How does a small helical protein grip a surface made largely of β-strands? On this DUF6318 domain-containing protein from Geodermatophilaceae, the site is rich in glycine, alanine, serine and threonine, with some larger hydrophobic and charged residues among them. A binder must fit against these mostly short side chains while compensating any polar group that it cuts off from water.

The target sequence: MTRRWALHVAACLLAGAAVLTGCSEKQAASGSLPTTSSAEPTEDALPPLGPEDLPMPDEARTQDAAGAEAFVRYYIELINRTSTVMDAQPLRDFSDGCRDCDRIAGSIEQDAAAGKTYSGGEITVLGVGEPLMKTGTASMALQVDQAALNVLDASGAIDQEDSSGAYLGLSGGAAVRWNESTDSWLMTALTLE

The starting design, a 63-residue minibinder: NKDFIEKFIELYKKLKDGKNEEDRKEFKKLLQEFLDDDDDEDDEEFQQMFFFLLQLYNKLFNQ

This is the structural model for those sequences.
């Protein structure tokens, strides 16, 4: 966050709801000839991604605005997963060059190595702005709440120094880049403030 | 970049007189130009400013 670039642009417009209607068009195969390929080596069967207890949804596997939004929402759920499993590897696996992603993952890894766990801390997505699309990338505004986070030490006691209260109405953003080799997105920037 | 900030301020002043599709397209175009700017500067500072302007764009023209 750059406080020295503090913005002189005042913007406070309330707006009617205009929700992005994601258009993930799956091509229905319409063969004029009967198919002979019983195991069509088809684009429809994507290899699974993500941890077994929280696999990446198919909705996040399309290269469009709806897929980018679904991926960002999924990444937030990977962060939320840490209240169940102290495993930051998916946060690294699905990011590339994302400093805040690395910072979050590093903090989780450090706490896990110290025998700590988390209770609470759920990040709830209040809204996602229309993604700004470029060739192979998407950027979108986020607004979230985060519930109070209790960090528990190895004995199960609350670590007051590392715990936090709730954060309501955080504004932020996410940027993602399409990875053609896996047919999925990677988080390249994430800000929750 | 100071130059982009000045362009956004000028456009914002015009929007006080009313919003239309041309202004939305101009704002979106400025966002694209900001995003295409050189990455040699502090990426965190540019990213924070970009997300702020993107938040502003969405509040003004999209919900």
């Amino acid at each position: 966050m750059t406080r020295r670039w503090a913005l002189h642009v005042a913007a406070c417009l309330l707006a009617g709801a205009a929700v992005l209607t994601g258009c993930s068009e799956k091509q229905a195969a319409s063969g004029s000839l009967p198919t002979t390929s019983s195991a069509e080596p088809t684009e429809d069967a994507l290899p699974p991604l993500g941890p077994e207890d929280l696999p990446m949804p198919d909705e996040a596997r399309t290269q469009d605005a709806a897929g980018a939004e679904a991926f960002v929402r999924y990444y937030i759920e990977l962060i939320n997963r840490t209240s169940t499993v102290m495993d930051a590897q998916p946060l690294r696996d699905f990011s590339d060059g994302c400093r805040d992603c690395d910072r979050i993952a590093g903090s989780i890894e450090q706490d896990a190595a110290a025998g700590k766990t988390y209770s609470g801390g759920e990040i709830t997505v209040l809204g996602v702005g229309e993604p700004l699309m470029k060739t192979g990338t998407a950027s979108m505004a986020l607004q979230v709440d985060q519930a109070a986070l209790n960090v528990l030490d190895a004995s199960g006691a609350i670590d007051q120094e590392d715990s936090s209260g709730a954060y309501l109405g955080l504004s932020g953003g996410a940027a993602v880049r399409w990875n053609e080799s896996t047919d999925s997105w990677l988080m390249t920037a994430l800000t929750l403030e | 970049n100071k130059d982009f900030i000045e362009k956004f301020i000028e456009l914002y002043k015009k929007l006080k007189d009313g919003k239309n599709e041309e202004d939305r397209k101009e704002f979106k175009k400025l966002l694209q130009e900001f995003l295409d700017d050189d990455d040699d500067e502090d990426d965190e500072e540019f990213q924070q400013m970009f997300f702020f302007l993107l938040q502003l764009y969405n509040k003004l023209f999209n919900q």

All structures and binding outcomes here are computed predictions, not measurements. Each mutant makes one substitution in the best design so far, the incumbent, and is compared with it.

## Mutant 1: lysine 59 to tyrosine

With lysine 59 changed to tyrosine, the binder is predicted to match the incumbent. Lys59, in the binder's third helix, only grazes target Leu13 and Ala15, and the tyrosine finds no lasting partner. The binder shifts, losing the packing of its Glu44 against target Arg99 and the hydrogen bond from its Gln55 to target Gln143. Neither contact seems decisive here, and the starting design stays.

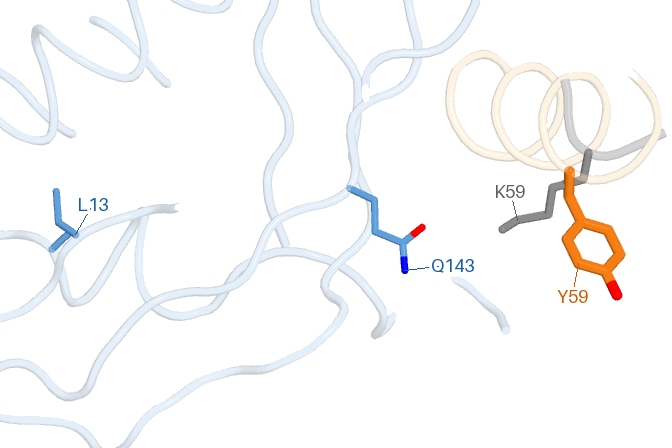
Lysine 59 to tyrosine, with the old side chain in gray, the new one in orange, and target Leu13 and Gln143 in blue. Only one of the repeated predictions is pictured each time, with dashes for its possible hydrogen bonds; the text follows the consensus of the predictions, so the two can differ.

## Mutant 2: asparagine 62 to glycine

Benchmarked against the incumbent, the asparagine 62 to glycine mutant ranks about equally for predicted binding. Asn62 sits in the loop at the binder's end, brushing target Glu130, and glycine holds no steady contact. The pose again shifts, with the same losses at binder Glu44 and Gln55. This side chain appears to contribute little, and the substitution is not kept.

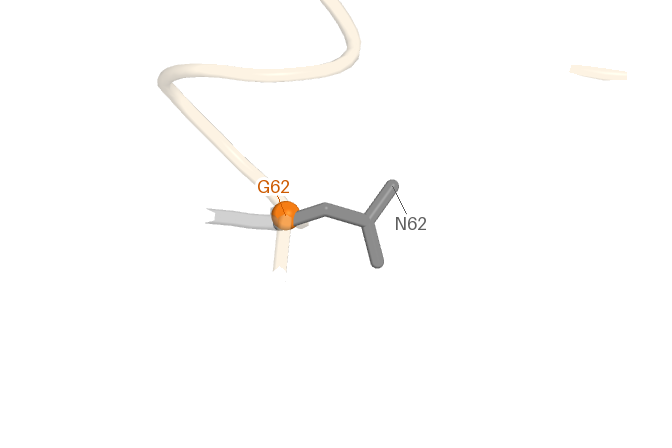
Asparagine 62 to glycine, with the old binder laid onto the new pose and no target residue near enough to draw.

## Mutant 3: tyrosine 57 to leucine

If tyrosine 57 is changed to leucine, the binder is expected to bind worse. Tyr57, in the third helix, has only marginal contact with target Glu130, yet the mutant cannot be placed reliably on the target. That faint contact does not explain the loss. The ring might support the binder's own fold, and it stays.

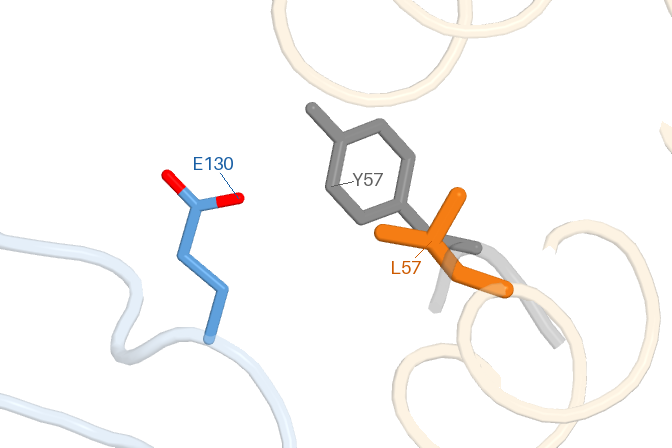
Tyrosine 57 to leucine, shown with target Glu130.

## Mutant 4: glutamate 45 to glutamine

In a word, the predicted effect of glutamate 45 to glutamine is neutral. Neither side chain at this third-helix position engages the target steadily, although neighbouring Glu44 stops packing against target Arg99. Replacing the acid with an amide removes a charge that the interface apparently does not use. The incumbent is unchanged.

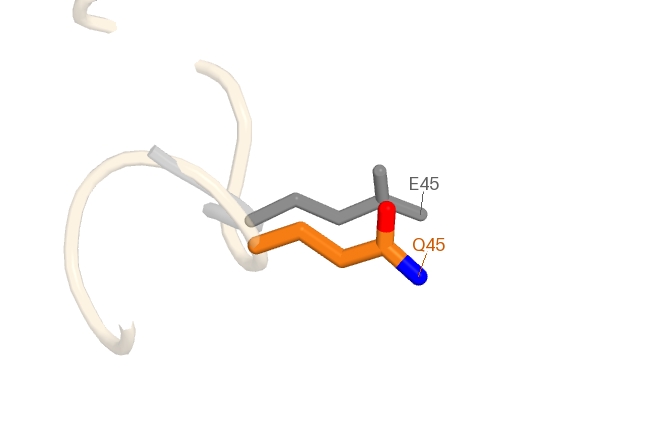
Glutamate 45 to glutamine, with the old binder laid onto the new pose and no target residue within drawing range.

## Mutant 5: phenylalanine 52 to aspartate

Once phenylalanine 52 becomes aspartate, the binder is predicted to bind about as before. Phe52, also in the third helix, has no persistent target contact, while aspartate brings its negative charge near that of target Glu193. Like charges repel, but water may screen this pair enough to make the cost negligible. With nothing gained, Phe52 remains.

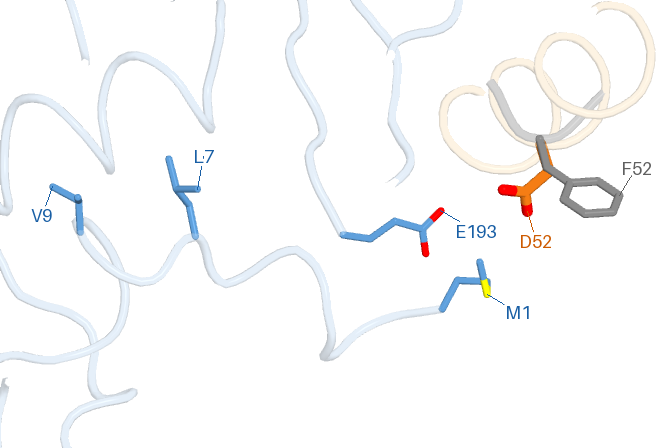
Phenylalanine 52 to aspartate, shown with target Met1, Leu7, Val9 and Glu193.

## Mutant 6: leucine 54 to arginine

Under the leucine 54 to arginine substitution, interaction with the target is predicted to be strongly disfavoured. Leu54 reaches from the third helix to rest on target Ser139, Met140 and Ala141, whereas the arginine mutant has no dependable pose. A long, charged side chain probably cannot fit this close-packed spot or recover the cost of shedding its water. Leucine is retained.

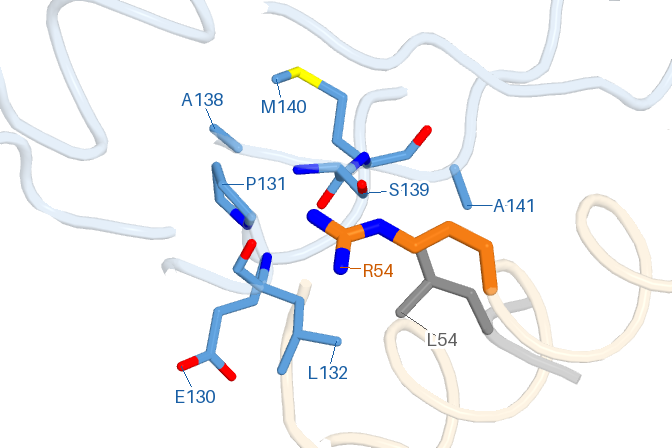
Leucine 54 to arginine, laid onto the earlier design's pose, with target residues including Leu132, Ser139, Met140 and Ala141.

## Mutant 7: glutamine 48 to glutamate

With glutamine 48 changed to glutamate, the binder comes out level with the incumbent in predicted binding. Neither residue makes a stable target contact from this third-helix position, so the added charge seems to have little to act on. The starting design continues as incumbent.

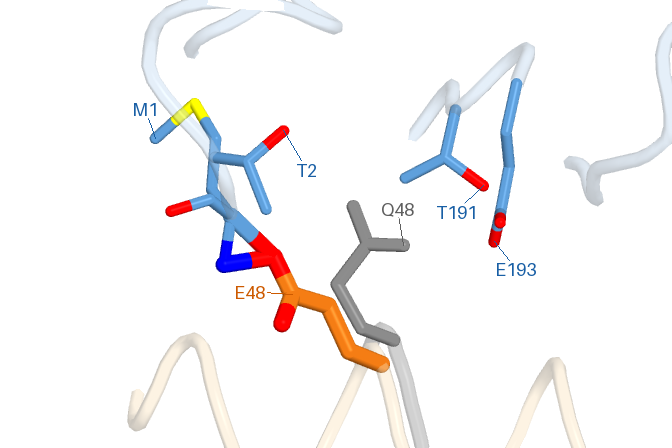
Glutamine 48 to glutamate, shown with target Met1, Thr2, Thr191 and Glu193.

## Mutant 8: leucine 35 to tyrosine

Set against the incumbent, the leucine 35 to tyrosine mutant ranks higher for predicted binding. Leu35, in the second helix, packs only against target Lys134. Tyrosine spreads over target Leu132, Met133, Lys134, Thr137, Ala138 and Ser139. It hydrogen-bonds to Thr137 and Ser139 and to the backbone of Ala138 and Ser139, while its own backbone bonds to Lys134.

The pose shifts, bringing binder Phe51 onto target Ala175 and breaking the salt bridge between binder Asp36 and target Lys134. The trade plausibly pays because tyrosine offers both a broad ring for packing and a hydroxyl for the polar groups it covers. This mutant becomes the incumbent.

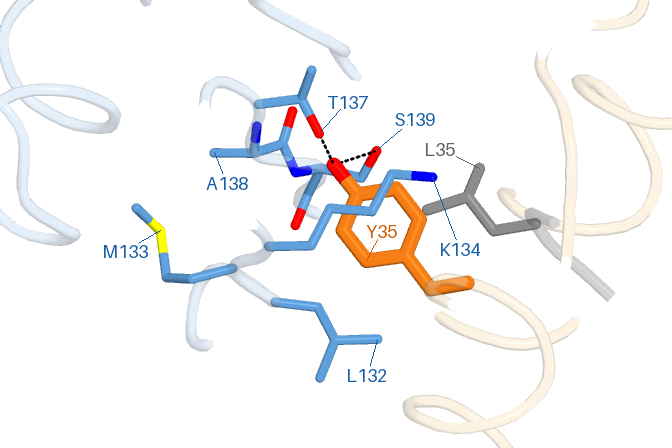
Leucine 35 to tyrosine, shown with target Leu132, Met133, Lys134, Thr137, Ala138 and Ser139.

## Mutant 9: lysine 28 to tyrosine

If lysine 28 is changed to tyrosine, predicted binding worsens. In the incumbent, this second-helix lysine forms a salt bridge with target Glu130. Tyrosine instead lies against target Glu130 and Leu132 and hydrogen-bonds to the backbone of Pro131. Binder Leu31 gains packing with target Leu132, but binder Tyr35 loses a hydrogen bond to target Ser139. The new contacts apparently fail to make up for the charge pair and that bond, so Lys28 stays.

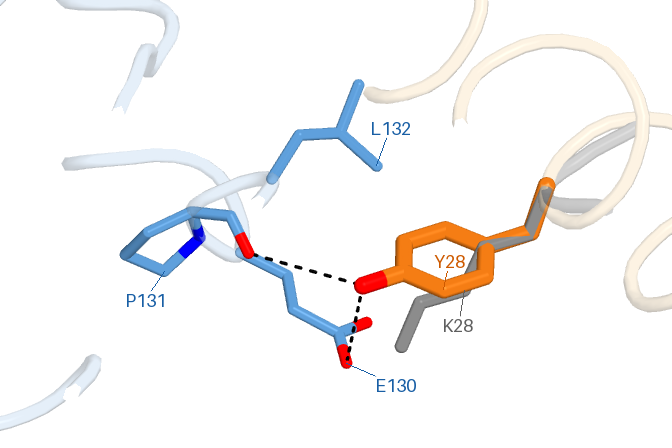
Lysine 28 to tyrosine, with the old binder laid onto the new pose, beside target Glu130, Pro131 and Leu132.

## Mutant 10: phenylalanine 51 to arginine

Put briefly, the prediction for phenylalanine 51 to arginine is far worse. From the third helix, Phe51 covers target Gly173, Ala174, Ala175, Ala189 and Thr191. With arginine, no convincing bound arrangement emerges. These small residues likely form a shallow floor that suits an aromatic ring and offers little to a positive charge. The substitution is discarded.

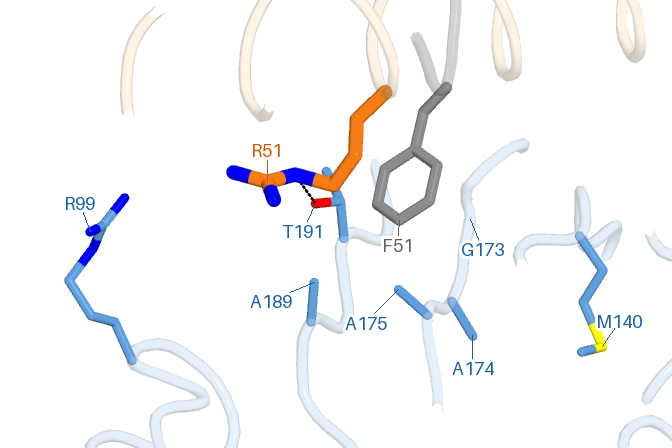
Phenylalanine 51 to arginine, with target residues including Arg99, Gly173, Ala174, Ala175, Ala189 and Thr191.

## Mutant 11: lysine 28 to glutamate

Once lysine 28 is switched to glutamate, the binder is predicted to hold the target far more loosely. The lysine's salt bridge to target Glu130 is no longer possible, and the mutant's placement is uncertain. Reversing the charge probably turns attraction into repulsion. The incumbent keeps its lysine.

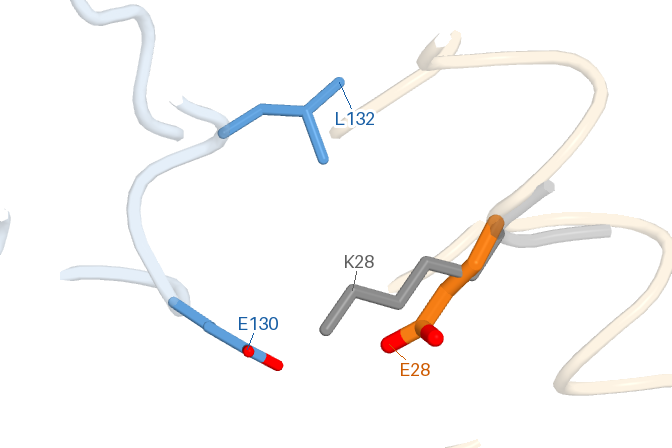
Lysine 28 to glutamate, laid onto the earlier design's pose, with target Glu130 and Leu132.

## Mutant 12: lysine 28 to glycine

Under the lysine 28 to glycine substitution, binding is computed to be disfavoured. Glycine gives up the salt bridge with target Glu130 and supplies no steady contact in return. It may also loosen the helix. Still, tyrosine, glutamate and glycine all lack the positive charge and all fall short, which points to that charge as the useful feature. Lys28 is carried forward.

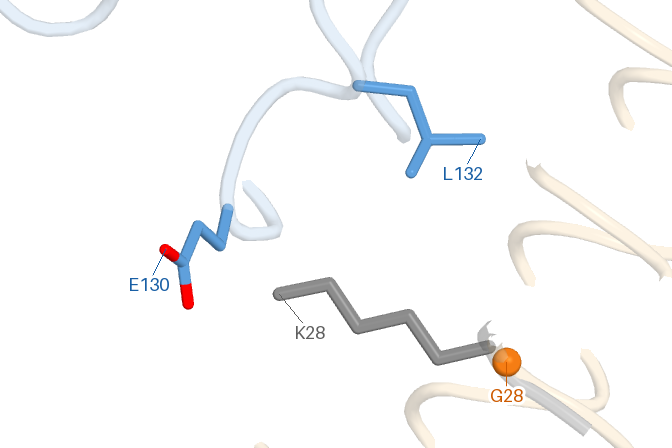
Lysine 28 to glycine, shown with target Glu130 and Leu132.

## Mutant 13: glutamine 55 to tyrosine

With glutamine 55 changed to tyrosine, the binder is predicted to underperform the incumbent. Gln55, in the third helix, sits against target Ala141 and Ser171 and hydrogen-bonds to the backbone of Leu142 and Gly172. Tyrosine contacts target Gln143 and Ser171 but lacks those bonds. Binder Asn58 gains packing with target Gly129, while binder Phe51 loses target Ala175. The amide, which can both donate and accept hydrogen bonds, seems better shaped for this stretch of backbone, and it stays.

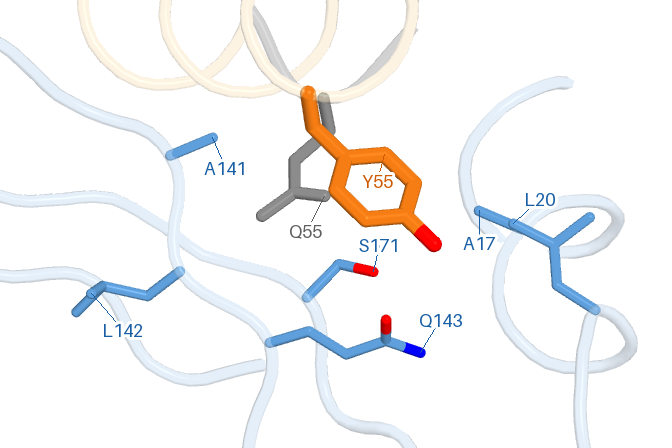
Glutamine 55 to tyrosine, with the old binder laid onto the new pose and target residues including Ala141, Leu142, Gln143 and Ser171.

## Mutant 14: asparagine 58 to glutamine

Compared with the incumbent, the asparagine 58 to glutamine mutant ranks higher for modelled binding. Asn58, in the third helix, only skims target Gly129, Glu130 and Ala141. Glutamine settles against Gly129 and hydrogen-bonds to target Gln143, and the backbones of binder Gln63 and target Glu130 also gain a hydrogen bond. An extra methylene plausibly gives the same amide the reach it needs. The new incumbent carries Tyr35 and Gln58.

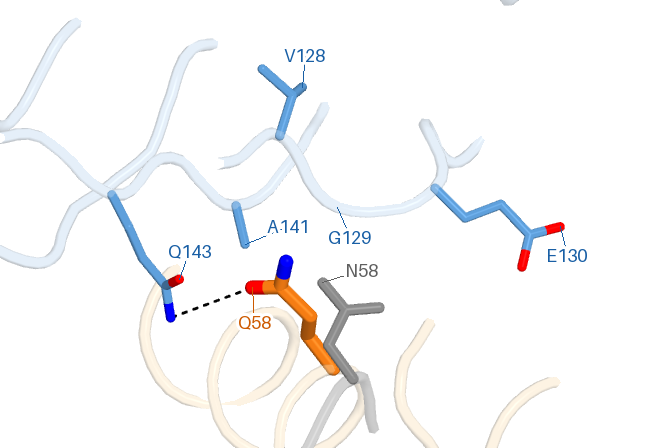
Asparagine 58 to glutamine, shown with target Val128, Gly129, Glu130, Ala141 and Gln143.

## Mutant 15: lysine 28 to tyrosine, alongside Gln58

If lysine 28 is changed to tyrosine in this newer incumbent, the binder is expected to bind far worse. Here Lys28 both pairs with target Glu130 and packs against target Leu132. Tyrosine again contacts both and bonds to the backbone of target Pro131, at the expense of the salt bridge.

This time, hydrogen bonds also disappear between binder Gln48 and target Thr191, and from binder Gln55 and Gln58 to target Gln143. Those remote losses may explain why the same substitution costs more in this background. It is not kept.

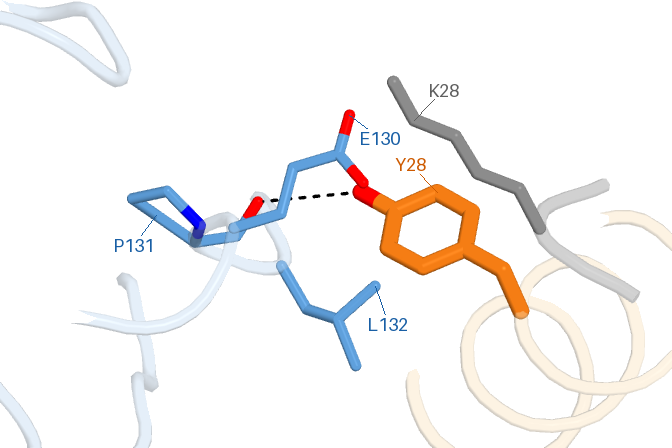
Lysine 28 to tyrosine, shown with target Glu130, Pro131 and Leu132.

## Mutant 16: aspartate 38 to alanine

Summed up in a word, the prediction for aspartate 38 to alanine is better. Asp38, in the loop between the second and third helices, scarcely meets target Lys134 despite their opposite charges. Ala38 hydrogen-bonds to that lysine through its backbone. Binder Glu41 now packs against target Lys134 and Thr137 and hydrogen-bonds to Thr137, although binder Gln48 loses its bond to target Thr191.

Because the gains involve the backbone and a nearby residue, the benefit is probably indirect: removing a charge from this acidic loop may let it settle closer to the target. The substitution is kept.

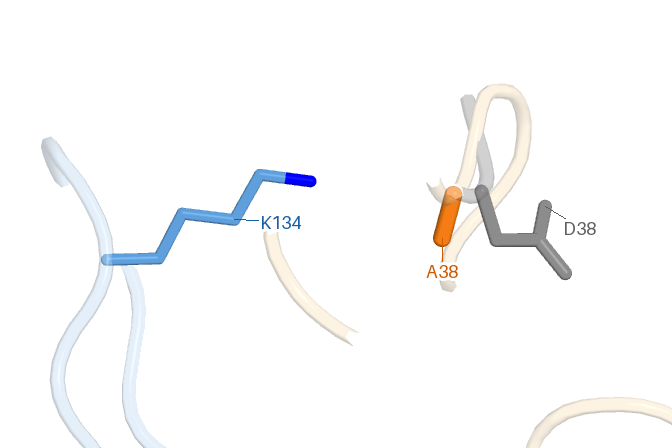
Aspartate 38 to alanine, shown with target Lys134.

## What this target wants from a binder

The best design combines leucine 35 to tyrosine, asparagine 58 to glutamine and aspartate 38 to alanine. It is predicted to bind far better than the starting design, and its interface is modelled with confidence.

Its sequence: NKDFIEKFIELYKKLKDGKNEEDRKEFKKLLQEFYDDADDEDDEEFQQMFFFLLQLYQKLFNQ

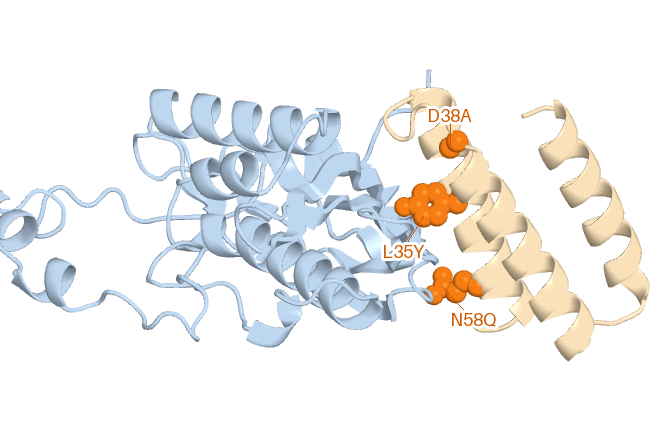
The whole final complex, with the target in pale blue, the binder in pale orange and the side chains that differ from the start as orange spheres.

The predictions favour a hydrophobic centre on the binder's third helix. Phe51 covers the target's glycine- and alanine-rich floor, while Leu54 and Phe50 rest on target Leu132 and Ser139. Beside them, an amide suits binder position 55, where it bonds to the target backbone. Glutamine is preferred to asparagine at 58, although its direct contacts are not among the steady ones in the final model, so the reason is less certain.

On the second helix, the predictions favour a positive charge at 28, facing target Glu130, and a tyrosine at 35 that combines packing with hydrogen bonding. In the loop, alanine is preferred to aspartate at 38, with binder Glu41 forming a salt bridge to target Lys134. Binder Glu44 pairs with target Arg99, and binder Gln32, Gln47 and Gln63 add further contacts, though these positions, like 41 and 50, are untested by substitution.

The substitutions tried at binder positions 45, 48, 52, 59 and 62 make little predicted difference. The ones to avoid, by these predictions, are arginine at 51 or 54, loss or reversal of the charge at 28, tyrosine in place of the amide at 55, and leucine in place of Tyr57.